Editing a nanobody against a DNA polymerase III delta subunit-like protein

The target is a DNA polymerase III delta subunit-like C-terminal domain-containing protein from unclassified Actinomycetota.

Target sequence, possibly a single domain: MQPTSVAWRMARHVALVLEVRARQDRGESLSDVKSQMAEHPFVVQKAFETARDADPDQLEAVLRAIRDYEWEVKSGQIDPELGLDVLLTRL

Starting nanobody, numbered sequentially along the chain: QVQLQESGGGLVEAGGSLRLSCLGSGLISSLLIMGWFRQAPGKEREFVASIISYDGYTNYADSVKGRFTISRDNAKNTVYLQMSSLKPEDTAVYYCAGLGLDARWVWGQGTQVTVSS

In silico complex, binder last:
Amino acid sequence: MQPTSVAWRMARHVALVLEVRARQDRGESLSDVKSQMAEHPFVVQKAFETARDADPDQLEAVLRAIRDYEWEVKSGQIDPELGLDVLLTRL
Amino acid sequence: QVQLQESGGGLVEAGGSLRLSCLGSGLISSLLIMGWFRQAPGKEREFVASIISYDGYTNYADSVKGRFTISRDNAKNTVYLQMSSLKPEDTAVYYCAGLGLDARWVWGQGTQVTVSS
């Protein structure tokens, strides 16, 4: 088990929801987003439903926190397991 | 917001099996992580297993590896914990929990699992 694998997957999820939200905000329909994005249509559909009620500013803050964690681990600044525990409680 | 409800707990003899279910009232796919935690009398709550919504990546506590399996069924909006080779030390209240995109944890009310020797 790798703490950075957890963080990477969380970042991918948040980024997906953010991208879908940006498309919703400019008026794209579910079918437009499914046809334009590379992800599987079922994944896009779930993200579309999630993004409708999401707060984009909160999502951006969460993504930034995860990305900062990834950098701190990569640069040797923190222990990956302890840092992940902190990240999950501070988000 | 998603609410979580556990079921499937009960009394089982050592070596037996149980499957716990965690039903969401809203889309569990909107949660970043879902998992199971447990708390035995007089002990702190401990992590048991988790599943990452993005791609189904799973993690387990060392004490349950090889015996427990976490899984999900998005169509039924449910996460499962299949417990096998149960031991008396697995006796605890089992909680389902999930981390939302708003960075808050949601918890179920818990289901009792009792393993008799």

Every structure and binding verdict here comes from computation, and none is measured.

Problem: How does S29A affect the binder, compared with the starting design?

Solution: It probably matches it in predicted binding. In the binder's CDR1 loop, alanine rests against target K46 just as serine does, suggesting that this contact needs no hydroxyl. The starting design remains the best design so far.

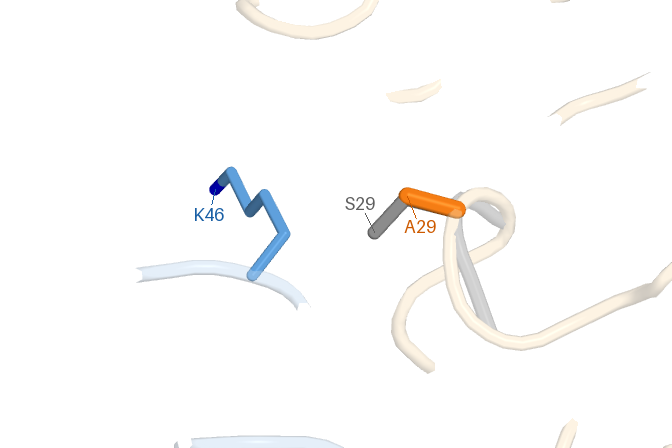
S29A beside target K46, with the old side chain in gray, the new one in orange and target residues in blue. Here and below, any dashes link polar atoms that lie close in one sampled model; some don't hold up in repeat predictions, and the text doesn't count them.

Problem: Does I52G reduce binding to the target?

Solution: Yes, the predicted loss is large. Binder I52, in CDR2, lies against V6 and R9 on a target helix, and the glycine variant cannot be placed reliably. Removing the side chain likely leaves a gap and loosens the loop. I52 stays.

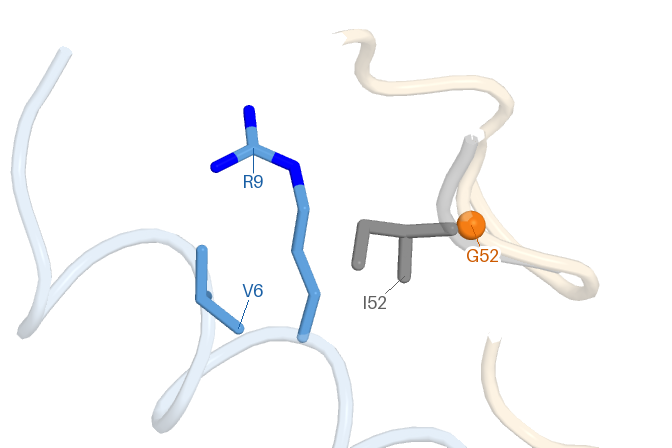
I52G laid onto the earlier design's pose, with target V6 and R9.

Problem: Is there any binding penalty from I52T?

Solution: None is predicted, and no bonus either. Threonine keeps the contacts with target V6 and R9, while binder Y57 and N59 also reach V6 and N59 leaves target M1. A smaller, partly polar side chain apparently covers enough of this surface, but the edit is not kept.

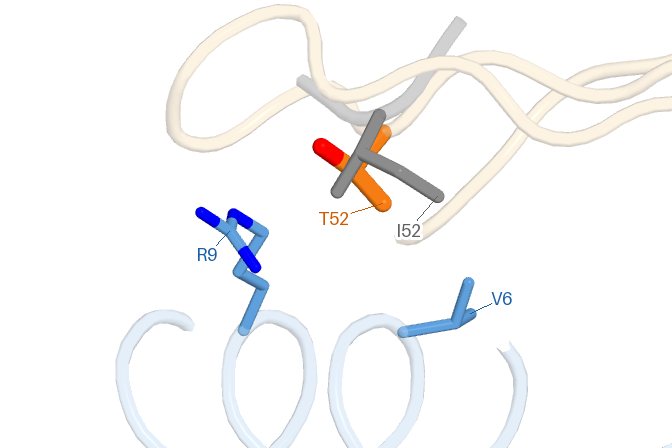
I52T with target V6 and R9.

Problem: Does L32M strengthen binding to the target?

Solution: Yes, predicted binding is stronger. In CDR1, leucine touches target M10, H13 and V14, whereas methionine keeps only M10. The gains come elsewhere: binder L101 meets target V14, the backbone of binder D102 hydrogen-bonds to target Q58, and binder W105 bonds to the backbone of target L88. Flexible, unbranched methionine may let CDR3 settle more closely. L32M is carried forward.

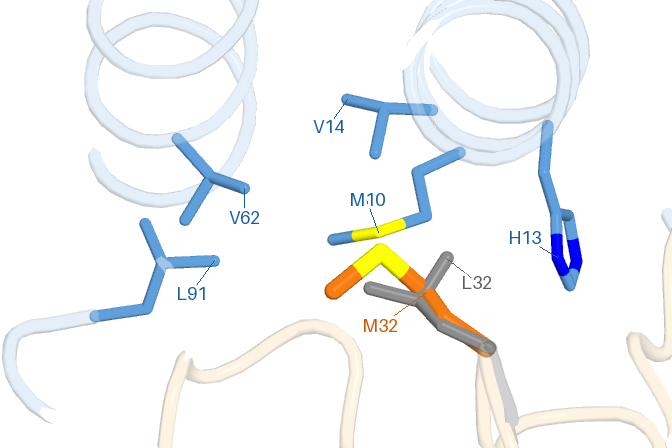
L32M with target M10, H13, V14, V62 and L91.

Problem: Is A103L something I'd regret ordering, binding-wise?

Solution: No, it improves predicted binding over the best design so far. This CDR3 position trades alanine's contact with target L91 for leucine's with V62, and the longer hydrophobic side chain plausibly fills that nonpolar patch better.

The rest of the interface adjusts too. The backbone of binder S29 hydrogen-bonds to target T50, and binder M32 and framework residue N74 reach target H13 and F42, respectively. Binder L27 loses target E49, binder Y54 loses R9, and the bond to Q58 disappears. A103L joins L32M.

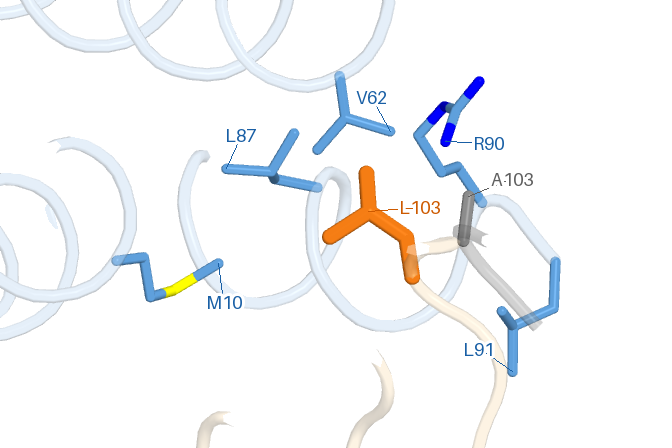
A103L with target M10, V62, L87, R90 and L91.

Problem: Would the S29T variant outcompete the best design so far?

Solution: Plausibly not, as they are predicted to be evenly matched. Binder S29 now touches target K46 and hydrogen-bonds to T50 through both backbone and side chain. Threonine exchanges these for a backbone bond to target H13, while binder L27 and S30 pick up target E49 and T50. The changes seem to cancel, and S29 stays.

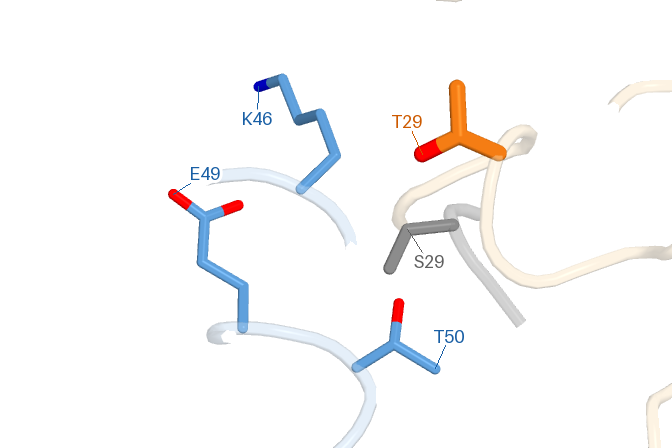
S29T with target K46, E49 and T50.

Problem: How does D102N compare with the best design so far?

Solution: It probably matches it in modelled binding. The CDR3 aspartate only grazes target Q58 and V62, and asparagine brushes those and L91. Binder R104 gains a hydrogen bond to the backbone of target L91, without evident benefit. The charge at 102 seems to matter little, and the edit is set aside.

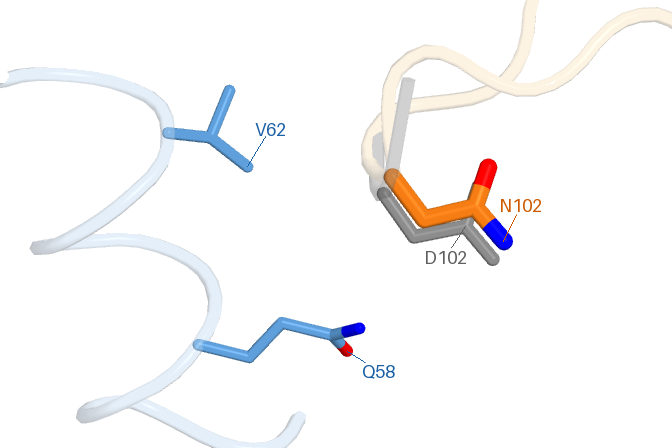
D102N with target Q58 and V62.

Problem: Does I52V+L101F reduce binding?

Solution: Yes, predicted binding falls sharply. Before the edits, binder I52 covers target V6 and R9, and L101 in CDR3 sits against the hydrophobic target residues V14 and L59. Afterwards, no dependable binding geometry emerges. Since threonine, similar in shape to valine, is tolerated at 52, crowding by the phenylalanine ring is the likelier cause, though neither edit is tested alone. Both are dropped.

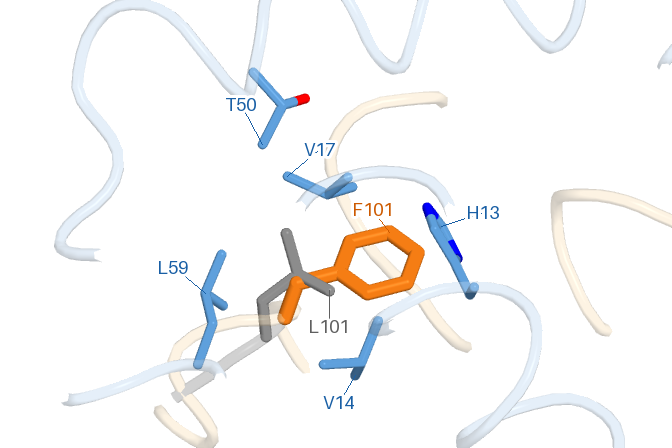
L101F laid onto the earlier design's pose, with target H13, V14, V17, T50 and L59.

Problem: Does M32S carry a binding penalty?

Solution: Yes, a heavy one is predicted. Binder M32 lies against target M10 and H13, and with serine the complex has no trustworthy placement. Both leucine and methionine support an interface, so this site appears to need hydrophobic bulk that a short, polar side chain lacks. M32 stays.

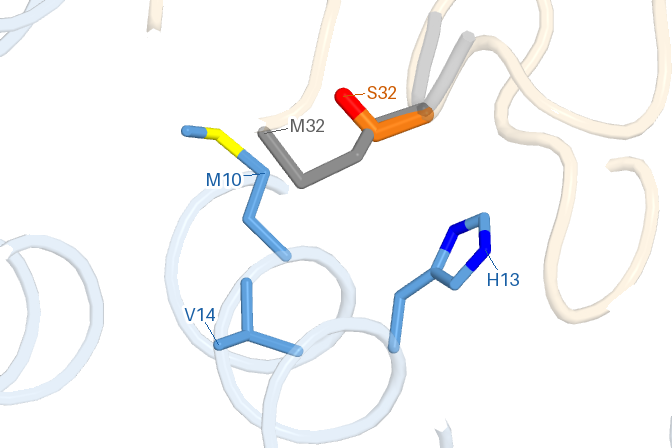
M32S laid onto the earlier design's pose, with target M10, H13 and V14.

Problem: Does Y54E+L101Y strengthen binding?

Solution: No, computed binding gets much weaker, and the binder shifts on the target. In CDR2, Y54 hydrogen-bonds to target R12 and leans against R12 and H13, whereas glutamate forms salt bridges with R9 and R12. At binder position 101, tyrosine leaves target V14 and L59 for H13, F42, V43 and K46.

Binder S29 loses its hold on target K46 and T50, and binder D62 comes near the like-charged target E81. The ring at 101 may not fit leucine's site, but the loss of Y54 could also be responsible. Neither edit is kept.

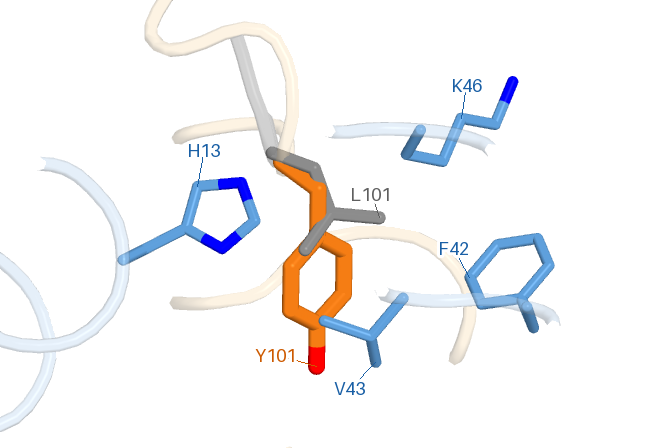
L101Y with target H13, F42, V43 and K46, the old binder laid onto the new pose.

Problem: Would I regret ordering D55Y for its binding?

Solution: Probably, since predicted binding is far worse. Binder D55, in CDR2, rests against target R9 and forms a salt bridge with it. Tyrosine removes the negative charge and adds bulk, either of which could explain why no convincing complex results. D55 stays.

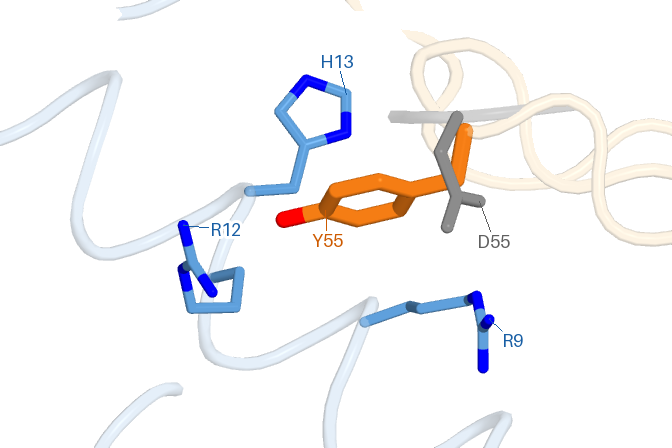
D55Y laid onto the earlier design's pose, with target R9, R12 and H13.

Problem: Would the Y57W variant outcompete the best design so far?

Solution: Plausibly not, because their predicted binding is about level. The CDR2 tyrosine touches target S5 and R9. Tryptophan keeps both and reaches V6, but binder I52 loses V6 in turn. The larger ring seems merely to take over its neighbour's contact, and the edit is not adopted.

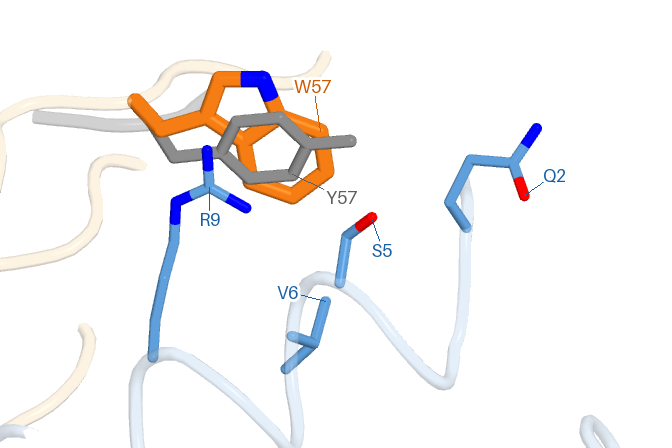
Y57W with target Q2, S5, V6 and R9.

Problem: How does Y57H+L103Y affect the binder, relative to the best design so far?

Solution: It is predicted to underperform by a wide margin. Histidine at 57 exchanges target S5 for M1, stays against R9 and hydrogen-bonds to it. Tyrosine at 103 keeps target V62, adds M10 and L87, and bonds to the L87 backbone. These seemingly favorable contacts do not explain the decline, which cannot be assigned to either edit. Both are discarded.

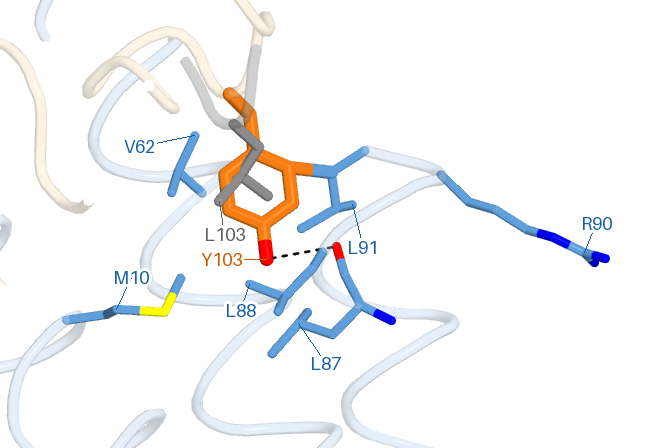
L103Y with target M10, V62, L87, L88, R90 and L91.

Problem: Does S30H reduce binding?

Solution: No, predicted binding holds. The CDR1 serine only skims target T50, while histidine touches T50 and D53 and hydrogen-bonds to the T50 backbone. Its binder neighbour S29 loses target K46, which may offset the gain. S30 stays.

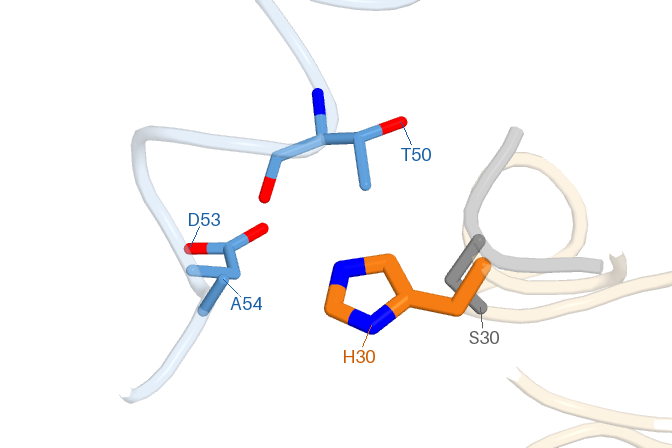
S30H with target T50, D53 and A54.

Problem: Is there any binding penalty from D55E?

Solution: Yes, the predicted penalty is severe. Glutamate preserves the charge with which binder D55 pairs with target R9, yet the variant finds no reliable position on the target. Together with D55Y, this suggests that the site needs aspartate's short reach and that charge alone is insufficient. The edit is dropped.

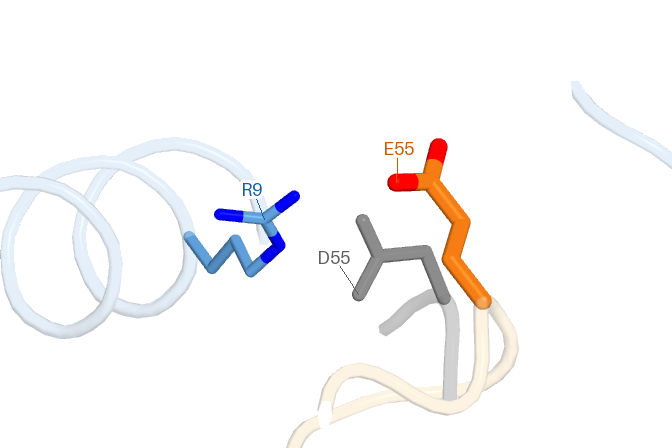
D55E laid onto the earlier design's pose, with target R9.

Problem: Does I52F+Y57A strengthen binding?

Solution: Yes, it is predicted to bind more strongly than the best design so far. Phenylalanine at 52 retains target V6 and R9 and extends to M1, while alanine at 57 gives up S5 but still touches R9. Binder Y54 gains target L16, and binder N59 hydrogen-bonds to the backbone of target M1. Shrinking 57 may make room for a ring at 52, although neither edit can be credited alone. Both are carried forward.

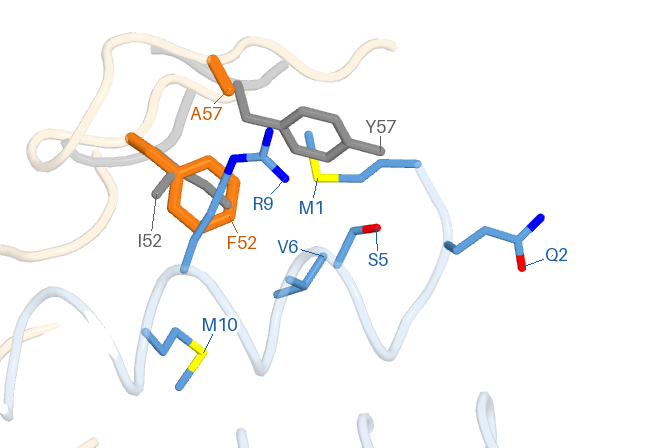
I52F+Y57A with target M1, Q2, S5, V6, R9 and M10.

The best design overall carries L32M+I52F+Y57A+A103L and is predicted to bind far better than the starting nanobody.

Final sequence: QVQLQESGGGLVEAGGSLRLSCLGSGLISSLMIMGWFRQAPGKEREFVASIFSYDGATNYADSVKGRFTISRDNAKNTVYLQMSSLKPEDTAVYYCAGLGLDLRWVWGQGTQVTVSS

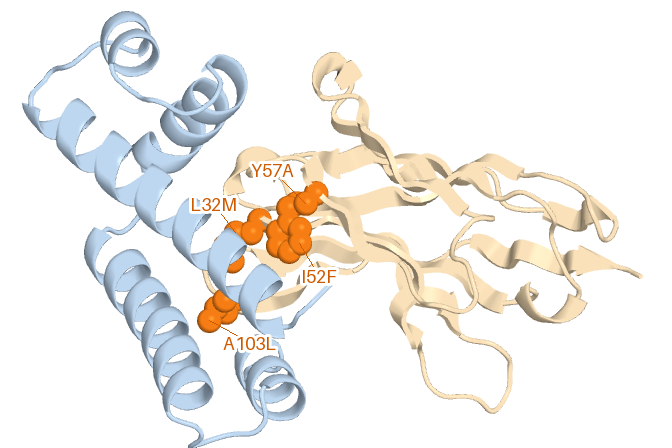
The whole final complex, with the target in pale blue, the binder in pale orange and side chains that differ from the start as orange spheres.

The predictions favor a binder that covers the target helix running through V6, R9, M10, H13 and V14 with well-fitted, mostly hydrophobic side chains. In CDR1, that means methionine at 32, alongside I33 on target M10. In CDR2, it means phenylalanine at 52 paired with alanine at 57, aspartate at 55 for the salt bridge to target R9, and the retained Y54 against target R12, H13, L16 and E39. In CDR3, the predictions favor leucine at 101 against target H13, V14 and V17, and leucine at 103 against V62 and R90. Binder positions 29, 30 and 102 tolerate the edits tried, without predicted gain.

The predictions argue against glycine at binder position 52, serine at 32, and replacing D55, even with glutamate. Aromatic rings at 101 or 103, glutamate at 54 and histidine at 57 also warrant caution, though each appears only in a paired edit. On this target, fit seems to matter more to predicted binding than simply adding contacts.